Interviewer: The target is the Spo0A C-terminal domain-containing protein from a Selenomonadales bacterium.

Target sequence: MLEKESFYQMNGGERKMRMEERISRMLITLGITSRLKGYAYLITGLQMAIKCPECVTNITKELYPDIAKEHKTQPEKVERGIRHAILVSQTQGSMIKLNSLLNCEAYNMGDKLTNSRFIALAAERLRYMALDGEQE

Starting minibinder: MSKKELEKLIKEIKKILQKLFSLFERIENNEKMDEKKKDKMLKIISKLRIEAIDILRELKKELKQ

A model of the two together, with the target as the first chain:
């Protein structure tokens, strides 16, 4: 986990980068910005998926309803928003970055890059980055 | 096909994707449209985007030869 570098190294309280900030940085790197409704859904969904990989296996029965509850919306809108965000990432020249960050050929997957596969891959990547960043 | 022709086609596909993105958001944000019809249209638009991304991928493969 990265602290804010020069400003907060010695101060308590903000030395650790929250997982939400790590997720946000990944999404922005992939071309998914906060103006997309799927951005907020993915922040919530990836936090859940990092803690519970099995929730992604049952995405329609578990992850979408849970995200929808937090955002006071419907699971169908969550699914649409996330799909839209992923397509934006695949479209906007972020595709090479997507392959590199997810350590796969996500650009070449087309319709095989489902919401559940994207979330599983991103959550796995974030999980290992947090372990490396904290310790070793 | 020449490198310049491929680059032009890539630009055209990217413009199509930009228009499909805009159409998706205009329909999704239309609060007067029936949600069932909206979902059906947005699914069709998303399928079109996937197909256009596949075309973009193939053109980029040709460009790297």
């Amino acid at each position: 986990m990265l602290e804010k570098e020069s400003f907060y190294q010695m101060n308590g309280g903000e030395r650790k980068m929250r997982m939400e900030e790590r997720i946000s940085r990944m999404l922005i790197t992939l071309g998914i910005t906060s103006r997309l409704k799927g951005y907020a859904y993915l922040i919530t969904g990836l936090q859940m998926a990092i803690k519970c990989p099995e929730c992604v296996t049952n995405i329609t029965k578990e992850l979408y309803p849970d995200i929808a509850k937090e955002h006071k919306t419907q699971p169908e809108k969550v699914e649409r928003g996330i799909r839209h965000a992923i397509l934006v990432s695949q479209t906007q020249g972020s595709m090479i970055k997507l392959n590199s960050l997810l350590n796969c050929e996500a650009y070449n997957m087309g319709d095989k890059l489902t919401n559940s596969r994207f979330i599983a891959l991103a959550a796995e990547r974030l999980r290992y980055m947090a372990l490396d960043g904290e310790q070793e | 096909m020449s490198k310049k022709e491929l680059e032009k086609l890539i630009k055209e596909i990217k413009k199509i994707l930009q228009k499909l993105f805009s159409l998706f958001e205009r329909i999704e944000n239309n609060e007067k449209m029936d949600e069932k019809k909206k979902d059906k249209m947005l699914k069709i638009i998303s399928k079109l985007r996937i197909e256009a991304i596949d075309i973009l991928r193939e053109l980029k493969k040709e460009l790297k030869q």

Designer: All structures and binding outcomes here are computed predictions, not laboratory measurements.

Interviewer: Binder E35, in helix 2, forms a salt bridge with target R80. Does E35→R give the target a stronger partner?

Designer: No, a far weaker one is predicted, with no reliable pose. Reversing the charge probably turns attraction to R80 into repulsion.

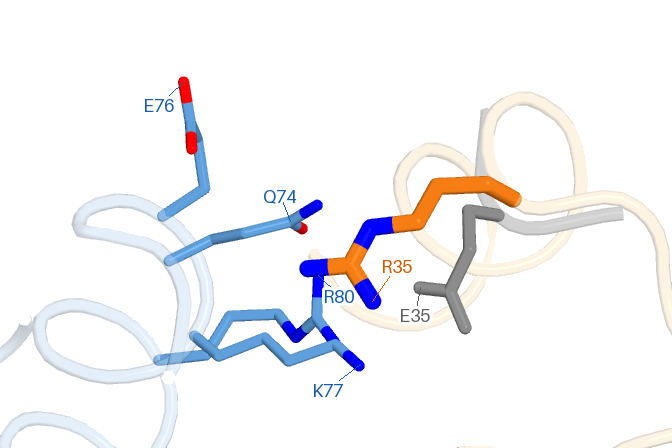
Binder E35→R near target K77 and R80, with the old side chain gray, the new one orange and target residues blue. Throughout, dashed lines are the polar contacts of just the one model drawn; only those that persist from model to model count as bonds in the text.

Interviewer: Binder R57, also in helix 2, rests against target Y107. Is R57→Y worth it?

Designer: Probably not; predicted binding falls sharply. No convincing complex emerges, perhaps because a rigid ring cannot follow arginine's flexible path.

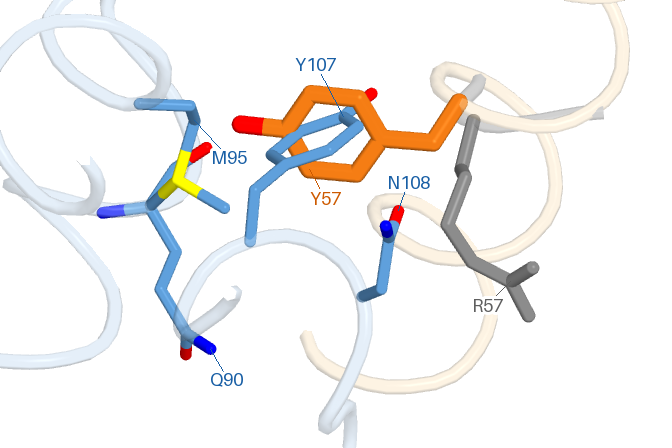
Binder R57→Y with target Y107 and N108.

Interviewer: Binder D39 also bridges to target R80. Does D39→N outperform the parent?

Designer: It is predicted to underperform badly, with uncertain placement. Asparagine keeps the size but drops the charge, suggesting the charge matters.

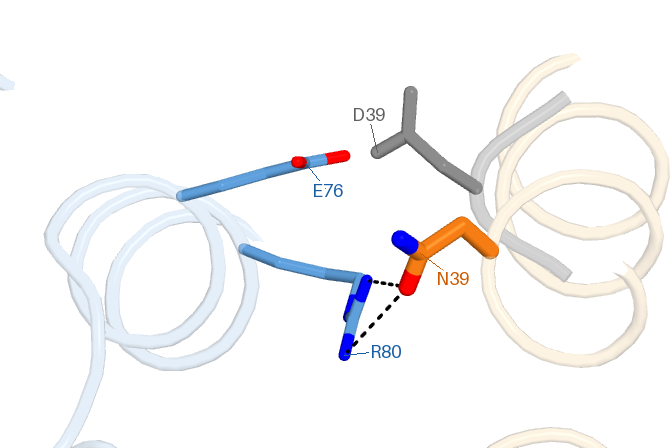
Binder D39→N with target E76 and R80.

Interviewer: E35→D shortens the binder's other acid paired with target R80. Gain, loss or neutral?

Designer: A predicted loss. D35 pairs with target K77 instead, and the binder shifts, adding contacts through its F21 and E25. These apparently don't compensate for the lost reach to R80.

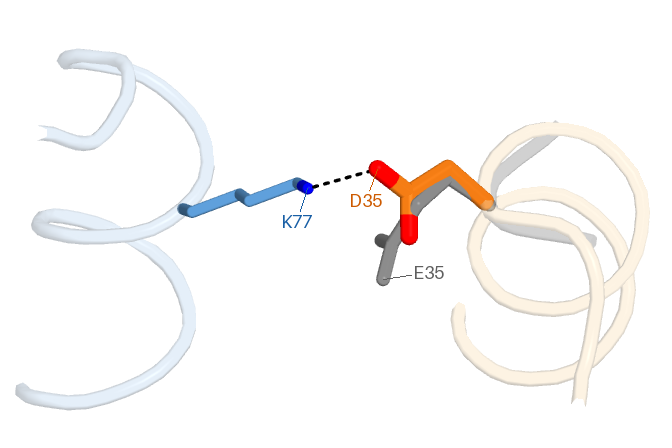
Binder E35→D with target K77.

Interviewer: Binder F24, in helix 1, lies against target H84. Does F24→Y make a stronger partner?

Designer: An equivalent one, as modelled. The ring still meets H84, and the hydroxyl hydrogen-bonds to the backbone of target R80. That bond may only repay the cost of shedding water.

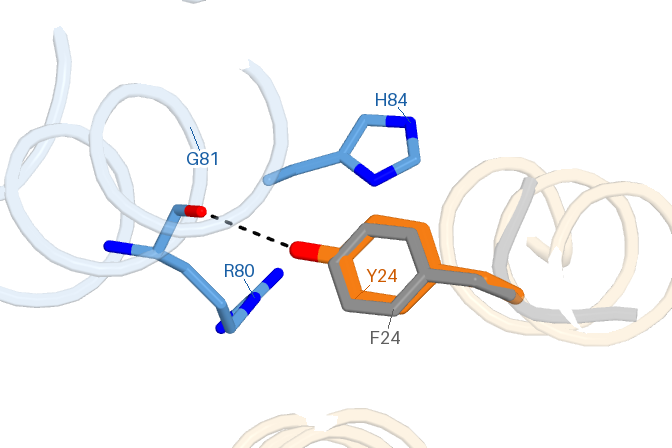
Binder F24→Y with target R80 and H84.

Interviewer: Next door, binder E25 hydrogen-bonds to target H84. Is E25→D worthwhile?

Designer: Probably not; a steep drop is predicted, and the pose is unresolved. The charge is unchanged, so the shorter side chain likely lacks the reach.

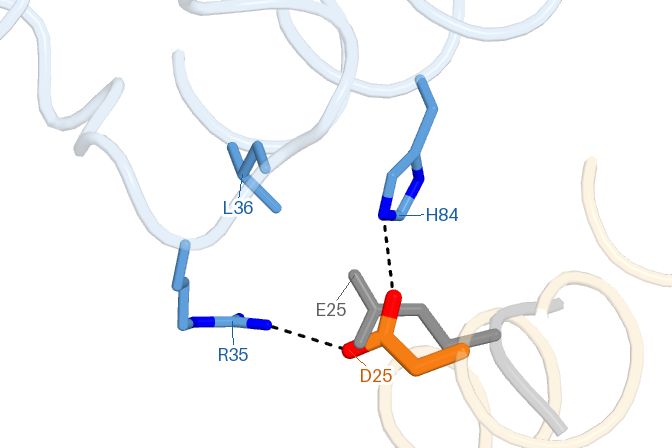
Binder E25→D with target R35, L36 and H84.

Interviewer: Binder M33, in the loop between the helices, has no lasting target contact. Does M33→I beat the parent?

Designer: Yes, it outperforms it in prediction, and this mutant becomes the parent. I33 makes no lasting contact either, so the interface doesn't explain the gain.

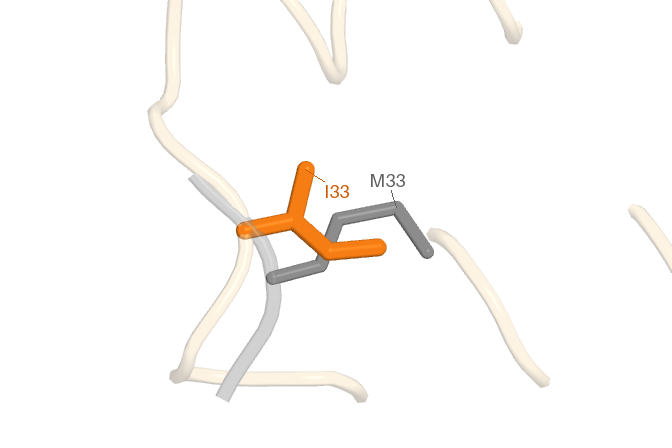
Binder M33→I, with no target residue close enough to show.

Interviewer: Binder K60, late in helix 2, also lacks a steady target contact. How would you label K60→I?

Designer: A large predicted loss, without a dependable pose. The contacts offer no explanation, though replacing an exposed charge with a branched hydrophobe might unsettle the helix.

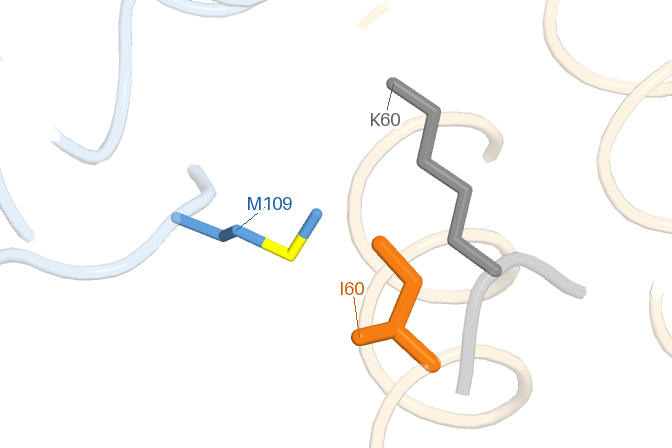
Binder K60→I with target M109.

Interviewer: Binder L42, in helix 2, presses against target R80. Would L42→W give a stronger partner?

Designer: No, a much weaker one is expected, and the binder finds no clear placement. Tryptophan is probably too bulky for the space beside R80.

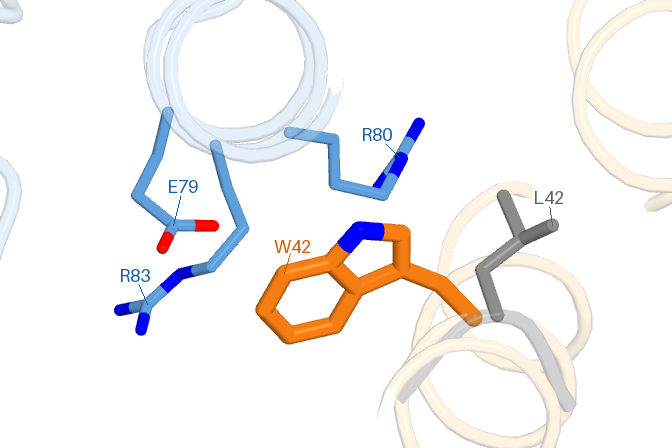
Binder L42→W with target E79, R80 and R83.

Interviewer: Binder R49, further along that helix, hydrogen-bonds to target H84 and touches target L87. Is R49→E worth making?

Designer: Probably, yes. A large gain is predicted, and it joins M33→I in the parent. E49 keeps a hydrogen bond to H84 but leaves L87. The binder resettles: its F21 gains target L87 and T91, its F24 gains target R80, and its E35 loses the R80 bridge. An acid plausibly suits this arginine-rich target helix better, and the added ring packing may help.

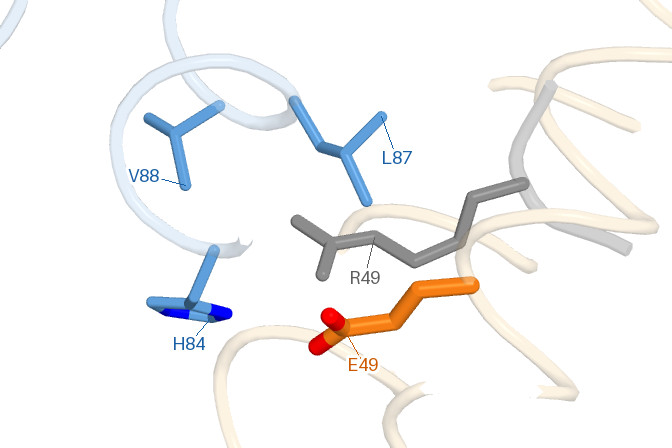
Binder R49→E with target H84, L87 and V88.

Interviewer: Binder I53, one turn on, now sits against target L87. Is it fair to say I53→K outperforms the parent?

Designer: No, it falls far short in prediction. K53 touches target T91 instead, and the binder moves. New contacts form, but binder F21 leaves L87, and the bridges from binder E25 to target R35 and binder K43 to target E76 break. A charged tip probably sits poorly against leucine.

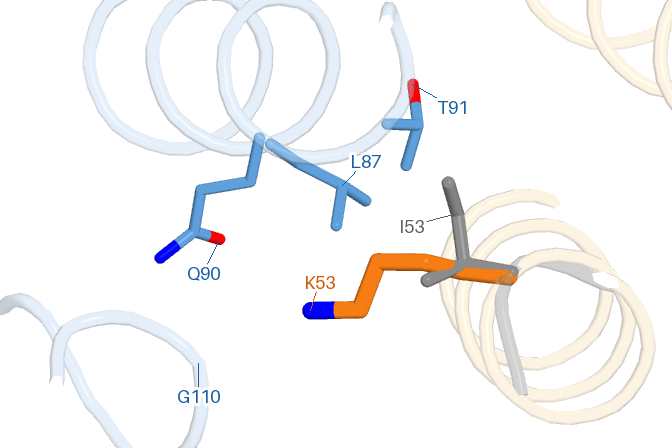
Binder I53→K with target L87, Q90 and T91.

Interviewer: Binder F24 currently contacts target R80 and H84. What label does F24→E get?

Designer: Loss, and a heavy one, with no trustworthy pose predicted. Since tyrosine is tolerated in the starting design, this position seems to need a ring more than a charge complementary to R80.

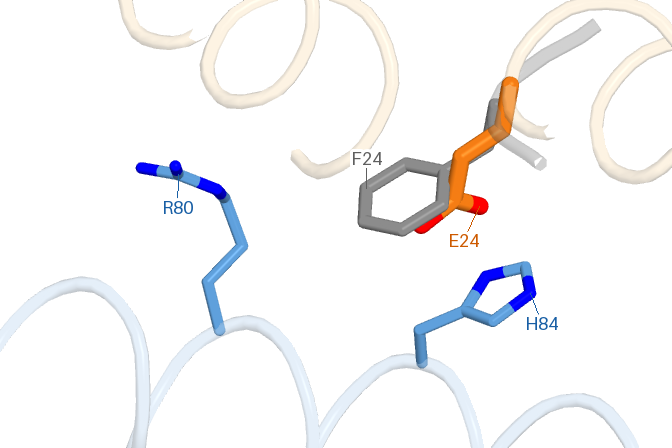
Binder F24→E with target R80 and H84.

Interviewer: Binder E25 now bridges to target R35, touches target L36 and hydrogen-bonds to target H84. Is E25→Y a stronger partner?

Designer: No, a far weaker one by prediction. Y25 merely leans on R35, and in the altered pose binder F21 and F24 both lose contacts. Taken with aspartate, this suggests glutamate's length and charge both count.

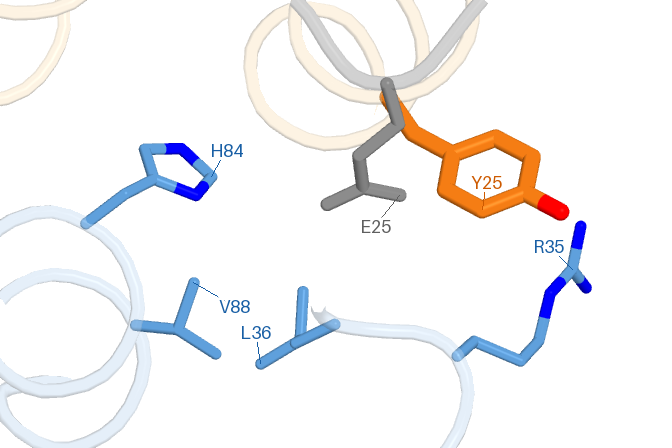
Binder E25→Y with target R35, L36 and H84.

Interviewer: Binder K64, at the end of helix 2, touches target M109. Is K64→L worth it?

Designer: Not for binding; no real change is expected, so the parent stays. L64 only grazes M109, and this peripheral contact seems to contribute little.

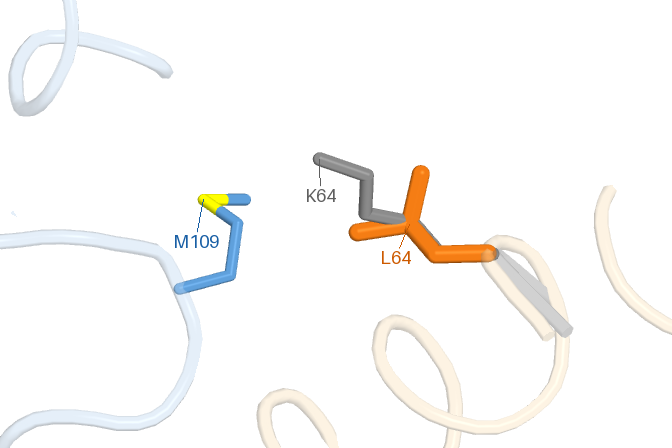
Binder K64→L with target M109.

Interviewer: L42→A trims the binder leucine lying against target R80. Does that mutant outperform the parent?

Designer: No, it is predicted to do much worse. A42 still touches R80, but the pose slides. Binder E28 and E35 gain bridges to R80, while binder E25 loses target H84 and binder K43 loses target E76. With tryptophan also disfavored, leucine looks like a well-sized spacer.

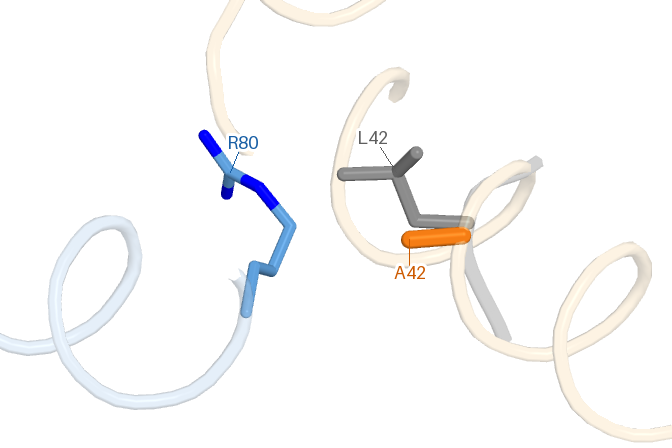
Binder L42→A with target R80.

Interviewer: Consider I53→H, at the binder position touching target L87. Gain, loss or neutral?

Designer: A predicted gain, and the swap is carried into the parent. H53 keeps L87 and adds target Q90. Unlike lysine, a compact, mostly uncharged polar ring may suit both the leucine and the glutamine.

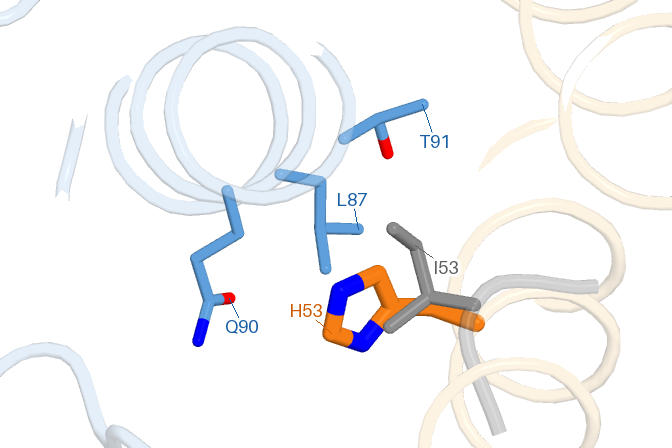
Binder I53→H with target L87, Q90 and T91.

Interviewer: Binder K32, in the loop, makes no persistent target contact. Does K32→S make a stronger partner?

Designer: No, a comparable one is predicted, and the parent is unchanged. S32 also stays off the target, which probably explains the tolerance.

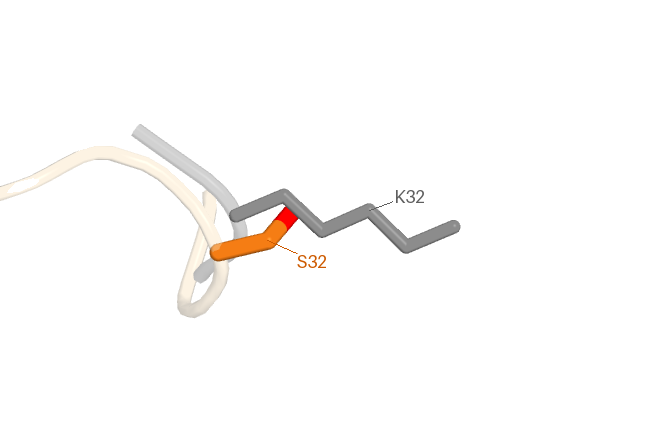
Binder K32→S, with no target residue close enough to show.

Interviewer: Binder S46, in helix 2, nestles against target R80. Is S46→A worth it?

Designer: Probably not; binding is predicted to fall. A46 leaves R80 and just brushes target L87. The binder shifts, and despite new contacts elsewhere, its F21 loses target H84, L87 and T91. Serine's hydroxyl may help seat the helix.

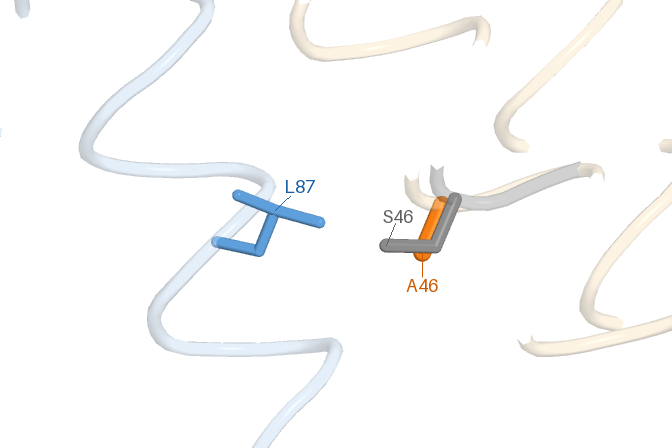
Binder S46→A with target L87.

Interviewer: Which design comes out best overall?

Designer: The one carrying M33→I, R49→E and I53→H. It has a confidently modelled interface and is predicted to bind far better than the start.

Final sequence: MSKKELEKLIKEIKKILQKLFSLFERIENNEKIDEKKKDKMLKIISKLEIEAHDILRELKKELKQ

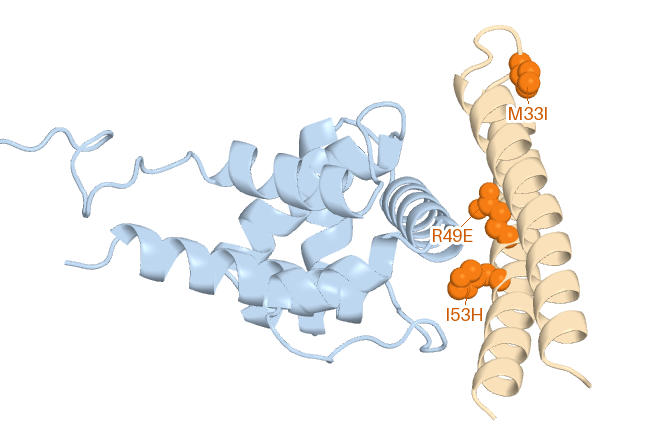
The final complex, with the target pale blue, the binder pale orange and the changed side chains as orange spheres.

Interviewer: What does this target want from a binder?

Designer: The predictions favor a close fit along the target helix running from E76 to T91. Around target R80, they favor an acid at binder 39, a medium hydrophobe at 42, serine at 46 and an aromatic ring at 24. Target H84 takes hydrogen bonds from glutamates at binder 25 and 49, with E25 also bridging to target R35. Binder F21, never swapped, covers target H84, L87, V88 and T91, while histidine at binder 53 spans target L87 and Q90. Binder K43 pairs with target E76.

The predictions also favor isoleucine at binder 33 and keeping R57 and K60, which end up against the target loop from M109 to K112. Binder 32 and 64 look more forgiving. The swaps to avoid are a positive charge at binder 35 or 53, shorter acids at 25 or 35, losing the charge at 25 or 39 or the ring at 24, and a much larger or smaller side chain at 42.